User: How can a small helical binder cover a surface that mixes hydrophobic side chains with charges and exposed backbone, without burying polar groups unpaired? The target is a glutathione S-transferase from Burkholderiaceae.

Target sequence: MKLVGPWLSGYTRRVGVTLNLLNIPFEHLPYHAYRQPERVAAFSPMKRVPALQLDDGQVLIDSGAIVDYLDSLVPAEQRLMPAGGPERVRAMQLVSYAAACYDKLARYCDELMLRPESHRLPHLQAGYLEQMQAGFGILNDAHAEPWLLGARISQADIMTVIAFQSAAVVMPHAITGDAFPRLARLAQHAMQSTAFSSTVPDLSDLQASGLVGTNGGA

Starting 93-residue minibinder: GGRYREYYEKIVDLYNEIVETGLFSRSVLNALISVLDELGKKVEDPDLKSDVRSVFYIAFVLVVYEKPPDTSTPDNQELLRRIEALYREVARF

A model of the two together, with the target as the first chain:
């Protein structure tokens, strides 16, 4: 399998962590949708990351669909989502809060990267931050140690850690370990695994993005 | 100069600790983050403010992602050079 997208993309990192946890071998192609659109387009005509090319050449898009497919490749006891019932509903809701936090972060970042400063809408940026803080608050209060659902890791943990770490890097004064101490512990616990630590964005990609510490301007 | 002398002295002490140990330890990174956060709030010059923020946020990335602290890597050698350049710049104010 070939995973297309840089680790800077949180949804690409979600797929990478999933592949690692399920012990599915893959080749990582760290092509950027904005900086290398033709390389991404060779795999995904919408020029979006992640894209996962299967061994038969078929390409899957959307991280949610991809990780659901990947779960189907392993025995039930190895899966990263509960099979059904109230446990699955709870896991799906926690994933939804984490993904919504990441979506609001992405919209906040789009305002900074893609709009001239004179065209930015401060009330939208403030609204994205407020929604993000509310979602991280819900996730922080839901943490059941060592994982969000308890003893077993799930997609809720994967998406939450990625969303929290990404937001903390972009907004170091608003999204902090002091404000969300259970999420900080969750992220520290997750980072003890090479499944997470091997998918950290390169420092050069983070610097080149211009998004590190952007909540103070500059 | 000397407007920011207490911050200059703290940054120099942290730089020297990194050089002596060969490590961007978590405790040193957290101390550096705290010093640069305070300095960044006080600095009015836009160029100095930008340079303070740049070093602050790189240090913060190392903490958030728990990147290897060994100063021998090319990226960490560049960060060490940026910290030195920063405290020399601070000294000029």
């Amino acid at each position: 399998m070939k995973l297309v997208g840089p680790w800077l993309s949180g949804y690409t990192r979600r797929v990478g962590v999933t592949l690692n946890l399920l012990n599915i071998p893959f080749e990582h192609l760290p092509y950027h949708a904005y900086r290398q659109p033709e390389r991404v387009a060779a795999f995904s005509p919408m020029k979006r990351v992640p894209a996962l090319q299967l061994d038969d050449g078929q390409v899957l898009i959307d991280s949610g669909a991809i990780v659901d497919y990947l779960d189907s490749l392993v025995p039930a006891e190895q899966r990263l989502m509960p099979a059904g019932g109230p446990e699955r509903v709870r896991a799906m809701q926690l994933v939804s809060y984490a993904a919504a936090c990441y979506d609001k972060l992405a919209r906040y970042c789009d305002e900074l990267m893609l709009r001239p400063e004179s065209h930015r809408l401060p009330h939208l940026q403030a609204g994205y931050l407020e929604q993000m803080q509310a979602g991280f608050g819900i996730l922080n209060d839901a943490h059941a140690e060592p994982w969000l659902l308890g003893a077993r890791i799930s997609q809720a943990d994967i998406m939450t850690v990625i969303a929290f770490q990404s937001a903390a890097v972009v907004m170091p004064h608003a999204i902090t370990g002091d404000a969300f101490p259970r999420l900080a512990r969750l992220a520290q616990h997750a980072m003890q695994s090479t499944a997470f630590s091997s998918t950290v964005p390169d420092l050069s990609d983070l610097q080149a993005s211009g998004l590190v510490g952007t909540n103070g301007g500059a | 100069g000397g407007r920011y002398r207490e911050y200059y002295e703290k940054i120099v002490d942290l730089y020297n600790e990194i050089v002596e140990t060969g490590l961007f330890s978590r405790s040193v990174l957290n101390a550096l983050i705290s010093v640069l956060d305070e300095l960044g709030k006080k600095v009015e010059d836009p160029d100095l403010k930008s340079d303070v923020r740049s070093v602050f946020y790189i240090a913060f990335v190392l903490v958030v992602y728990e990147k290897p602290p060994d100063t021998s890597t090319p990226d960490n050698q560049e960060l060490l050079r940026r910290i030195e350049a920063l405290y020399r710049e601070v000294a000029r104010f």

Model: Each candidate alters the working design, the best one so far. All structures and outcomes here are computed predictions, unconfirmed by experiment. Changed residues always belong to the binder, and their contact partners to the target.

User: Arg26, in helix 2, only grazes target Gln188. What does Arg26 to Met do?

Model: It is predicted to be neutral and is not kept. Met26 finds no lasting partner, and binder Phe56 loses target Pro172. Position 26 seems peripheral.

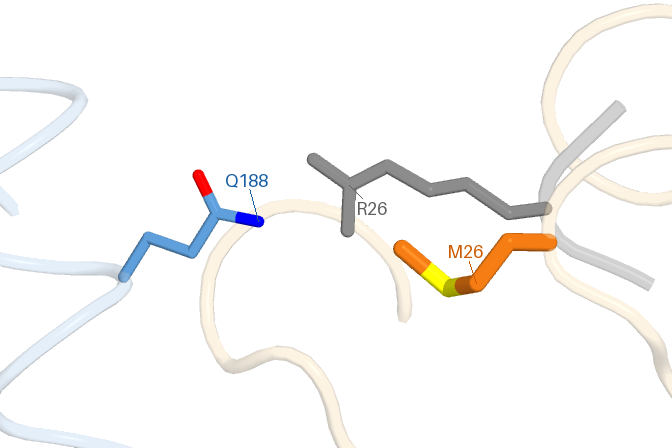
Arg26 to Met near target Gln188, with the old side chain gray, the new one orange and target residues blue. The close-ups each come from a single predicted structure, whose polar contacts are dashed; the text follows the consensus of the predictions, so the two can differ.

User: What about Arg26 to Glu with Phe60 to Lys? Phe60, in helix 3, rests on target Ala168 and Pro172.

Model: This candidate comes out far ahead in the prediction and becomes the working design. Glu26 still just brushes Gln188, Lys60 lies against Pro172, and binder Val61 gains Leu203. Lysine may suit this partly polar spot better than a ring, but neither change is isolated.

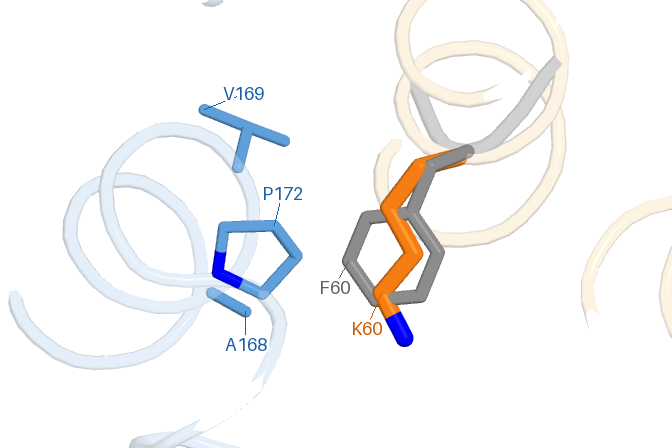
Phe60 to Lys beside target Ala168, Val169 and Pro172.

User: Val64 touches target Gln165, Ala168 and Val169, with a backbone hydrogen bond to Gln165, while loop residue Lys67 bonds to the Pro201 backbone. What of Val64 to Asn with Lys67 to Val?

Model: The pair is predicted to be strongly deleterious, leaving no reliable binding arrangement. Asparagine probably sits poorly on a nonpolar patch, and valine cannot make lysine's side-chain hydrogen bond.

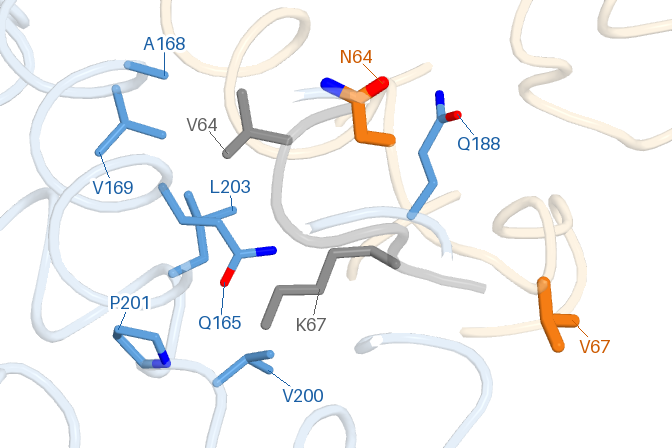
Val64 to Asn and Lys67 to Val, overlaid on the earlier pose near target Gln165, Val169 and Pro201.

User: How about Phe56 to Tyr, Tyr57 to Ile and Arg82 to Tyr? Phe56 meets target Pro172 and His173, Tyr57 covers Pro172, Val212 and Gly213, and Arg82, in helix 4, skims Gln207.

Model: They come out ahead in the prediction and are all carried forward. The binder shifts: Tyr56 touches Pro172, Ile57 nestles against Leu206, Leu211 and Val212, and Tyr82 hydrogen-bonds to Gln207 and the Gly213 backbone. Binder Lys49 also gains a salt bridge to Glu117. Aliphatic packing and new polar pairings may both contribute.

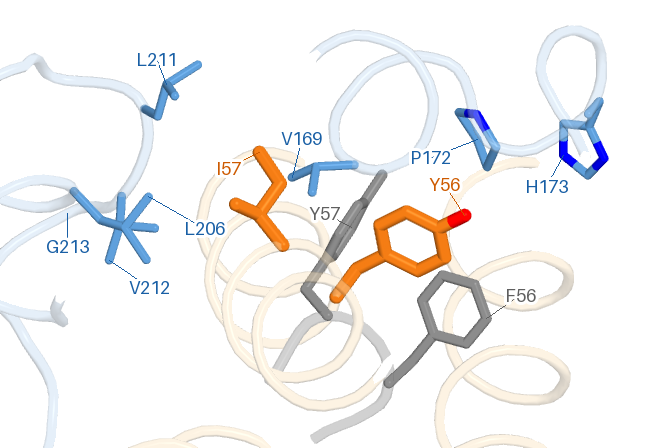
Tyr57 to Ile and Phe56 to Tyr among target Pro172, His173, Leu206, Leu211 and Val212.

User: Consider Asp37 to Gln, Ile57 to Trp and Tyr65 to Val. Asp37 lightly meets target His173, Ile57 holds that aliphatic cluster, and Tyr65 contacts Arg13, Gln165, Val169, Val200 and Pro201.

Model: The prediction puts this far behind, with no dependable placement. Tryptophan may crowd the cluster, while valine probably cannot span the surface tyrosine covers.

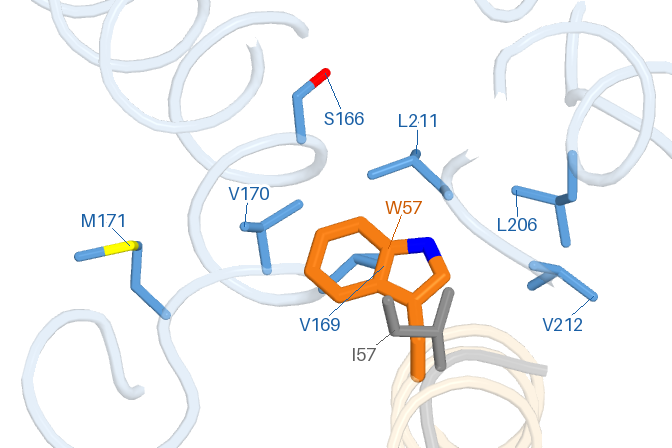
Ile57 to Trp near target Leu206, Leu211 and Val212.

User: And Ser54 to Thr, Ile57 to Phe and Tyr65 to Val? Ser54 touches target Val212 and bonds to the Gly213 backbone.

Model: These too are predicted to be strongly deleterious, and the binder's position is uncertain. Val65 is the shared suspect, though added bulk at 54 or 57 could also hurt.

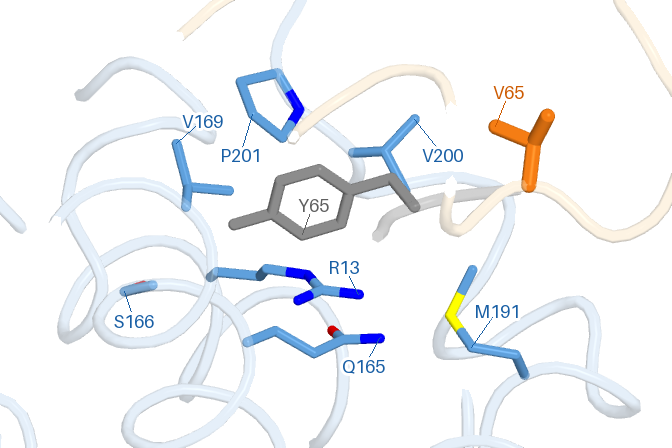
Tyr65 to Val near target Arg13, Gln165, Val169, Val200 and Pro201.

User: Val64 and Tyr65 both lean on target Gln165 and Val169. What about Val64 to Trp with Tyr65 to Trp?

Model: The candidate falls far behind in the prediction and has no trustworthy pose. Two indole rings may be too much for this end of helix 3.

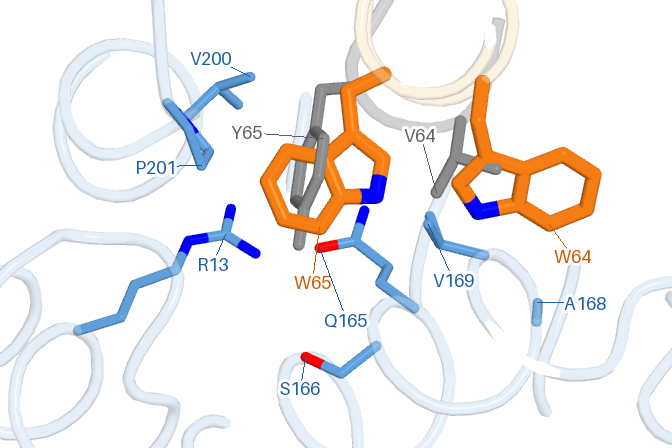
Tyr65 to Trp and Val64 to Trp beside target Gln165, Ala168, Val169 and Pro201.

User: Arg81, in helix 4, has no consistent target partner. What does Arg81 to Thr bring?

Model: The prediction is about level, so the working design stays. Thr81 hydrogen-bonds to Asn215 and binder Glu78 to Gln207, but such bonds may merely replace ones to water.

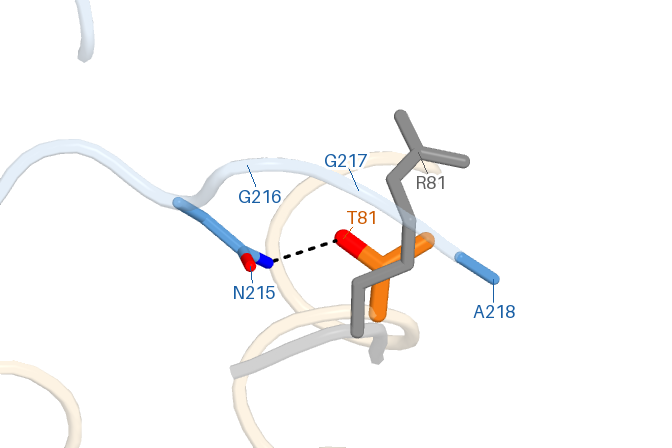
Arg81 to Thr near target Asn215 through Ala218.

User: Lys60 now bonds to the target's Ala168 backbone and touches Val169, which Tyr65 also covers. What of Lys60 to Leu with Tyr65 to Leu?

Model: A large loss is predicted. The binder moves, Leu60 meets Pro172, Leu65 keeps tyrosine's partners except Arg13, and the salt bridge to target Glu117 disappears. Losing either the amine or the ring could be responsible.

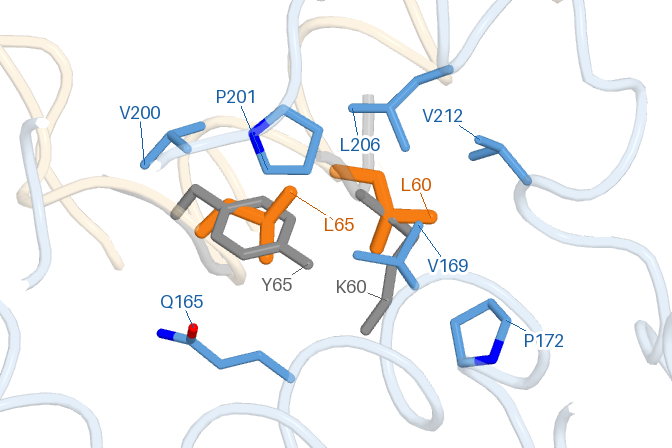
Tyr65 to Leu and Lys60 to Leu near target Gln165, Val169, Pro172 and Pro201.

User: Arg53 touches target Leu112 near the like-charged Arg120, and Ala85 grazes Asn215 and Gly217. How do Arg53 to Leu and Ala85 to Thr fare?

Model: They are predicted to be neutral and are not kept. Leu53 has no stable contact, and Thr85 just reaches Gly216. Any relief from repulsion may be offset by losing the packing on Leu112 and the Glu117 salt bridge.

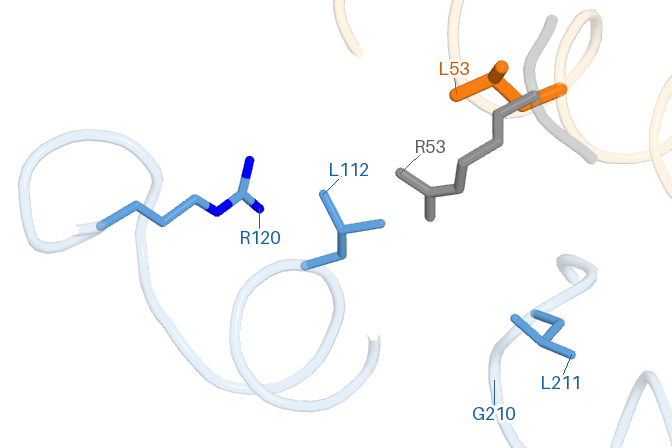
Arg53 to Leu near target Leu112 and Arg120.

User: Val61, in helix 3, sits against target Val169 and Leu206. What happens with Val61 to Tyr?

Model: It is predicted to be beneficial and joins the working design. Tyr61 lies against Pro201, Asp202 and Leu206 and hydrogen-bonds to the backbone of Pro201 and Leu203. Binder Lys60 adds bonds to the Val169 and Met171 backbone, and Tyr56 to that of His173, although Lys67 loses its bond to Pro201. Tyrosine's reach probably lets it both cover this loop and pair with its backbone.

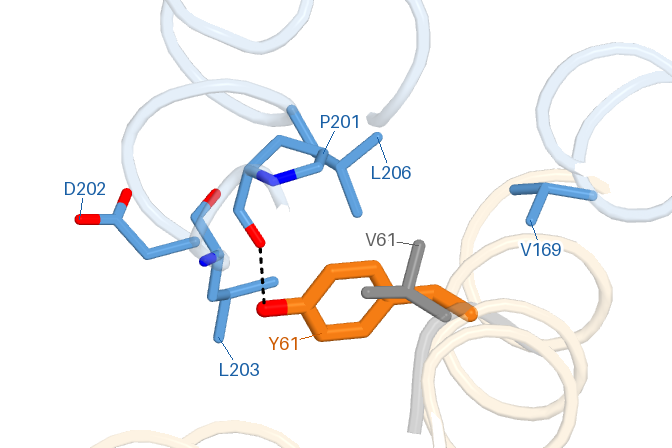
Val61 to Tyr among target Val169, Pro201, Asp202, Leu203 and Leu206.

User: What about Tyr56 to Trp, Ile57 to Arg and Asp75 to Phe? The old residues contact target His173, Val212 and Leu203, respectively.

Model: This comes out far behind in the prediction, without a credible bound arrangement. Placing arginine's charge on a hydrophobic patch is a plausible cause, though either new ring might clash.

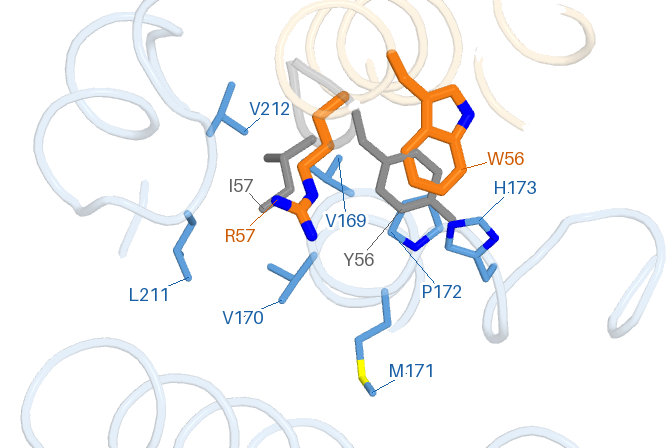
Ile57 to Arg and Tyr56 to Trp near target Pro172, His173 and Val212.

User: Tyr65 currently covers target Gln165, Val169, Val200 and Pro201. What does Tyr65 to Met do alone?

Model: It is predicted to be deleterious. Met65 loses Val169 while keeping the others, suggesting that a flexible chain fills this space less well than tyrosine's ring.

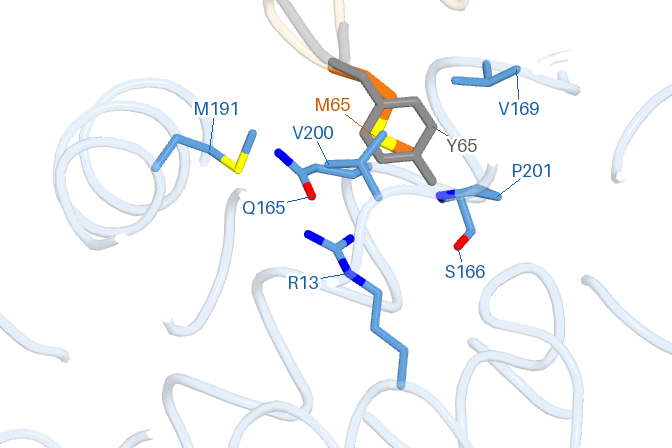
Tyr65 to Met beside target Gln165, Val169, Val200 and Pro201.

User: And Tyr65 to Leu, from those same contacts?

Model: Leucine lands far behind in the prediction. It also misses Val169, while binder Arg53 loses Leu112 and Tyr56 its bond to His173. Its shorter, branched shape may adapt less readily than methionine's.

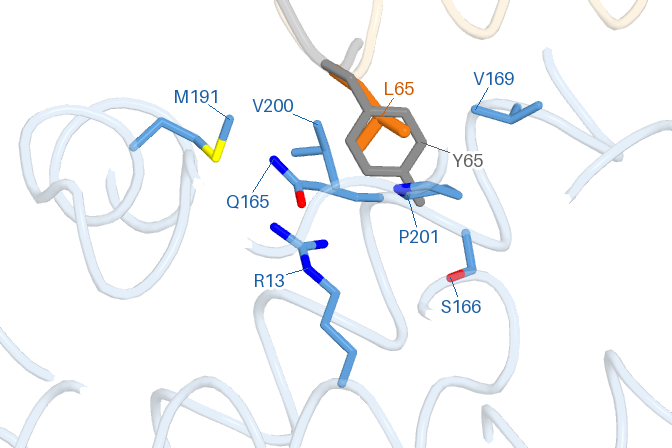
Tyr65 to Leu beside target Gln165, Val169, Val200 and Pro201.

User: What about Arg53 to Lys with Lys60 to Glu? Arg53 rests on target Leu112, and Lys60 bonds to the backbone of Ala168, Val169 and Met171.

Model: The pair is predicted to be strongly deleterious. Lys53 only brushes Val212, Glu60 touches Pro172 without those bonds, and the Glu117 salt bridge is lost. The likely problem is that a carboxylate cannot donate hydrogen bonds to backbone carbonyls, though Lys53 may share the blame.

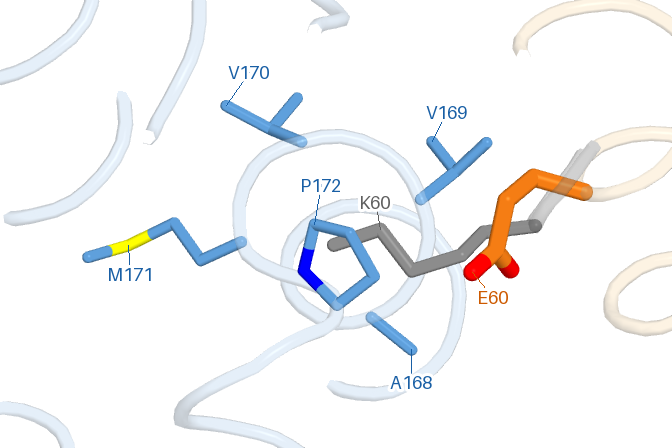
Lys60 to Glu beside target Ala168, Val169, Met171 and Pro172.

User: Take Lys60 to Ala, Tyr65 to Phe and Asp75 to Ser. Lys60 bonds to the target backbone, Tyr65 fills its patch, and Asp75 touches Leu203.

Model: Together they come out behind in the prediction. Ala60 touches Val169 and Pro172 without lysine's bonds, Phe65 keeps Val169 but loses Pro201, and Ser75 makes no lasting contact. Retaining a similarly sized ring may limit the damage, but the effects cannot be separated.

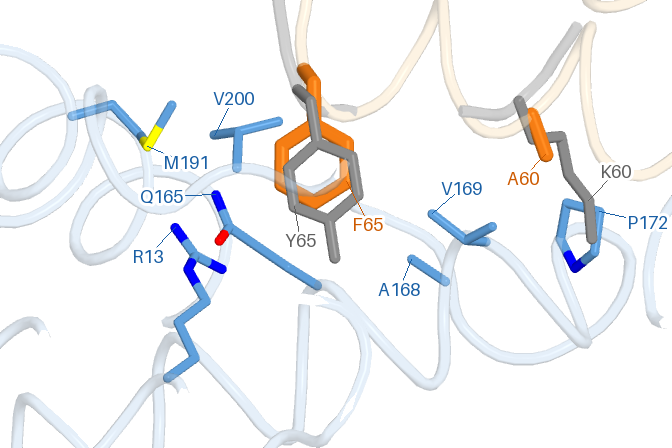
Tyr65 to Phe and Lys60 to Ala near target Gln165, Val169, Pro172 and Val200.

User: How about Tyr65 to Ile with Glu78 to Met? Tyr65 covers its usual patch, while Glu78, in helix 4, touches target Leu203 and hydrogen-bonds to Gln207.

Model: This candidate comes out far behind in the prediction and cannot be placed reliably. Isoleucine may cover too little surface, and methionine probably forfeits the Gln207 bond.

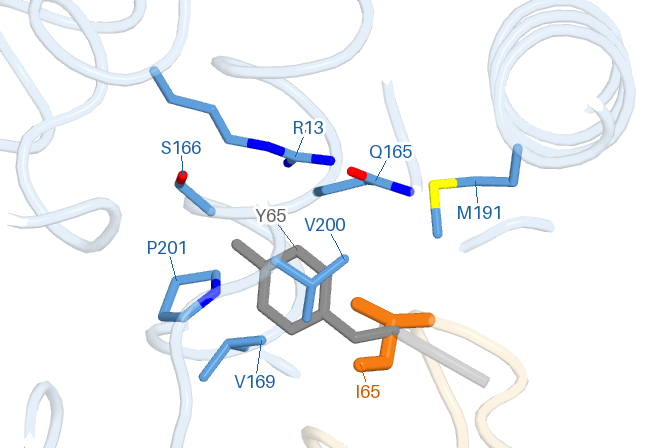
Tyr65 to Ile near target Gln165, Val169, Val200 and Pro201.

User: Which design is best overall, and what does this target want from a binder?

Model: The best carries Arg26 to Glu, Phe56 to Tyr, Tyr57 to Ile, Phe60 to Lys, Val61 to Tyr and Arg82 to Tyr. It comes out far ahead of the start in the prediction, with a confidently modelled interface.

Final sequence: GGRYREYYEKIVDLYNEIVETGLFSESVLNALISVLDELGKKVEDPDLKSDVRSVYIIAKYLVVYEKPPDTSTPDNQELLRYIEALYREVARF

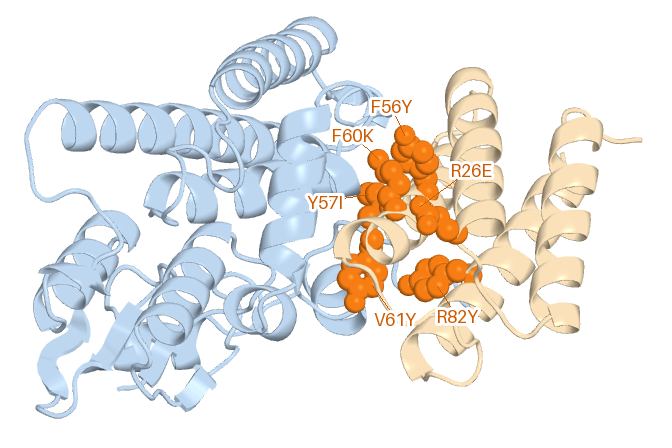
The final complex, with the target pale blue, the binder pale orange and the changed side chains as orange spheres.

The predictions favor an interface carried by binder helix 3, combining nonpolar packing with hydrogen bonds to the target's backbone. Position 60 suits a long donor, lysine, reaching target Ala168, Val169 and Met171. Tyrosine suits position 61, where it bonds to Pro201 and Leu203, and position 65, where it covers Gln165, Val169, Val200 and Pro201; single changes support both tyrosines. Modest aliphatic side chains appear to fit 57 and 64, while binder Lys49, Tyr56 and Tyr82 add polar pairings around them.

The predictions argue against replacing Tyr65 with an aliphatic residue. Less certainly, because those changes come in combinations, they also disfavor large rings or charge at 57, asparagine or tryptophan at 64, and acidic or purely nonpolar side chains at 60.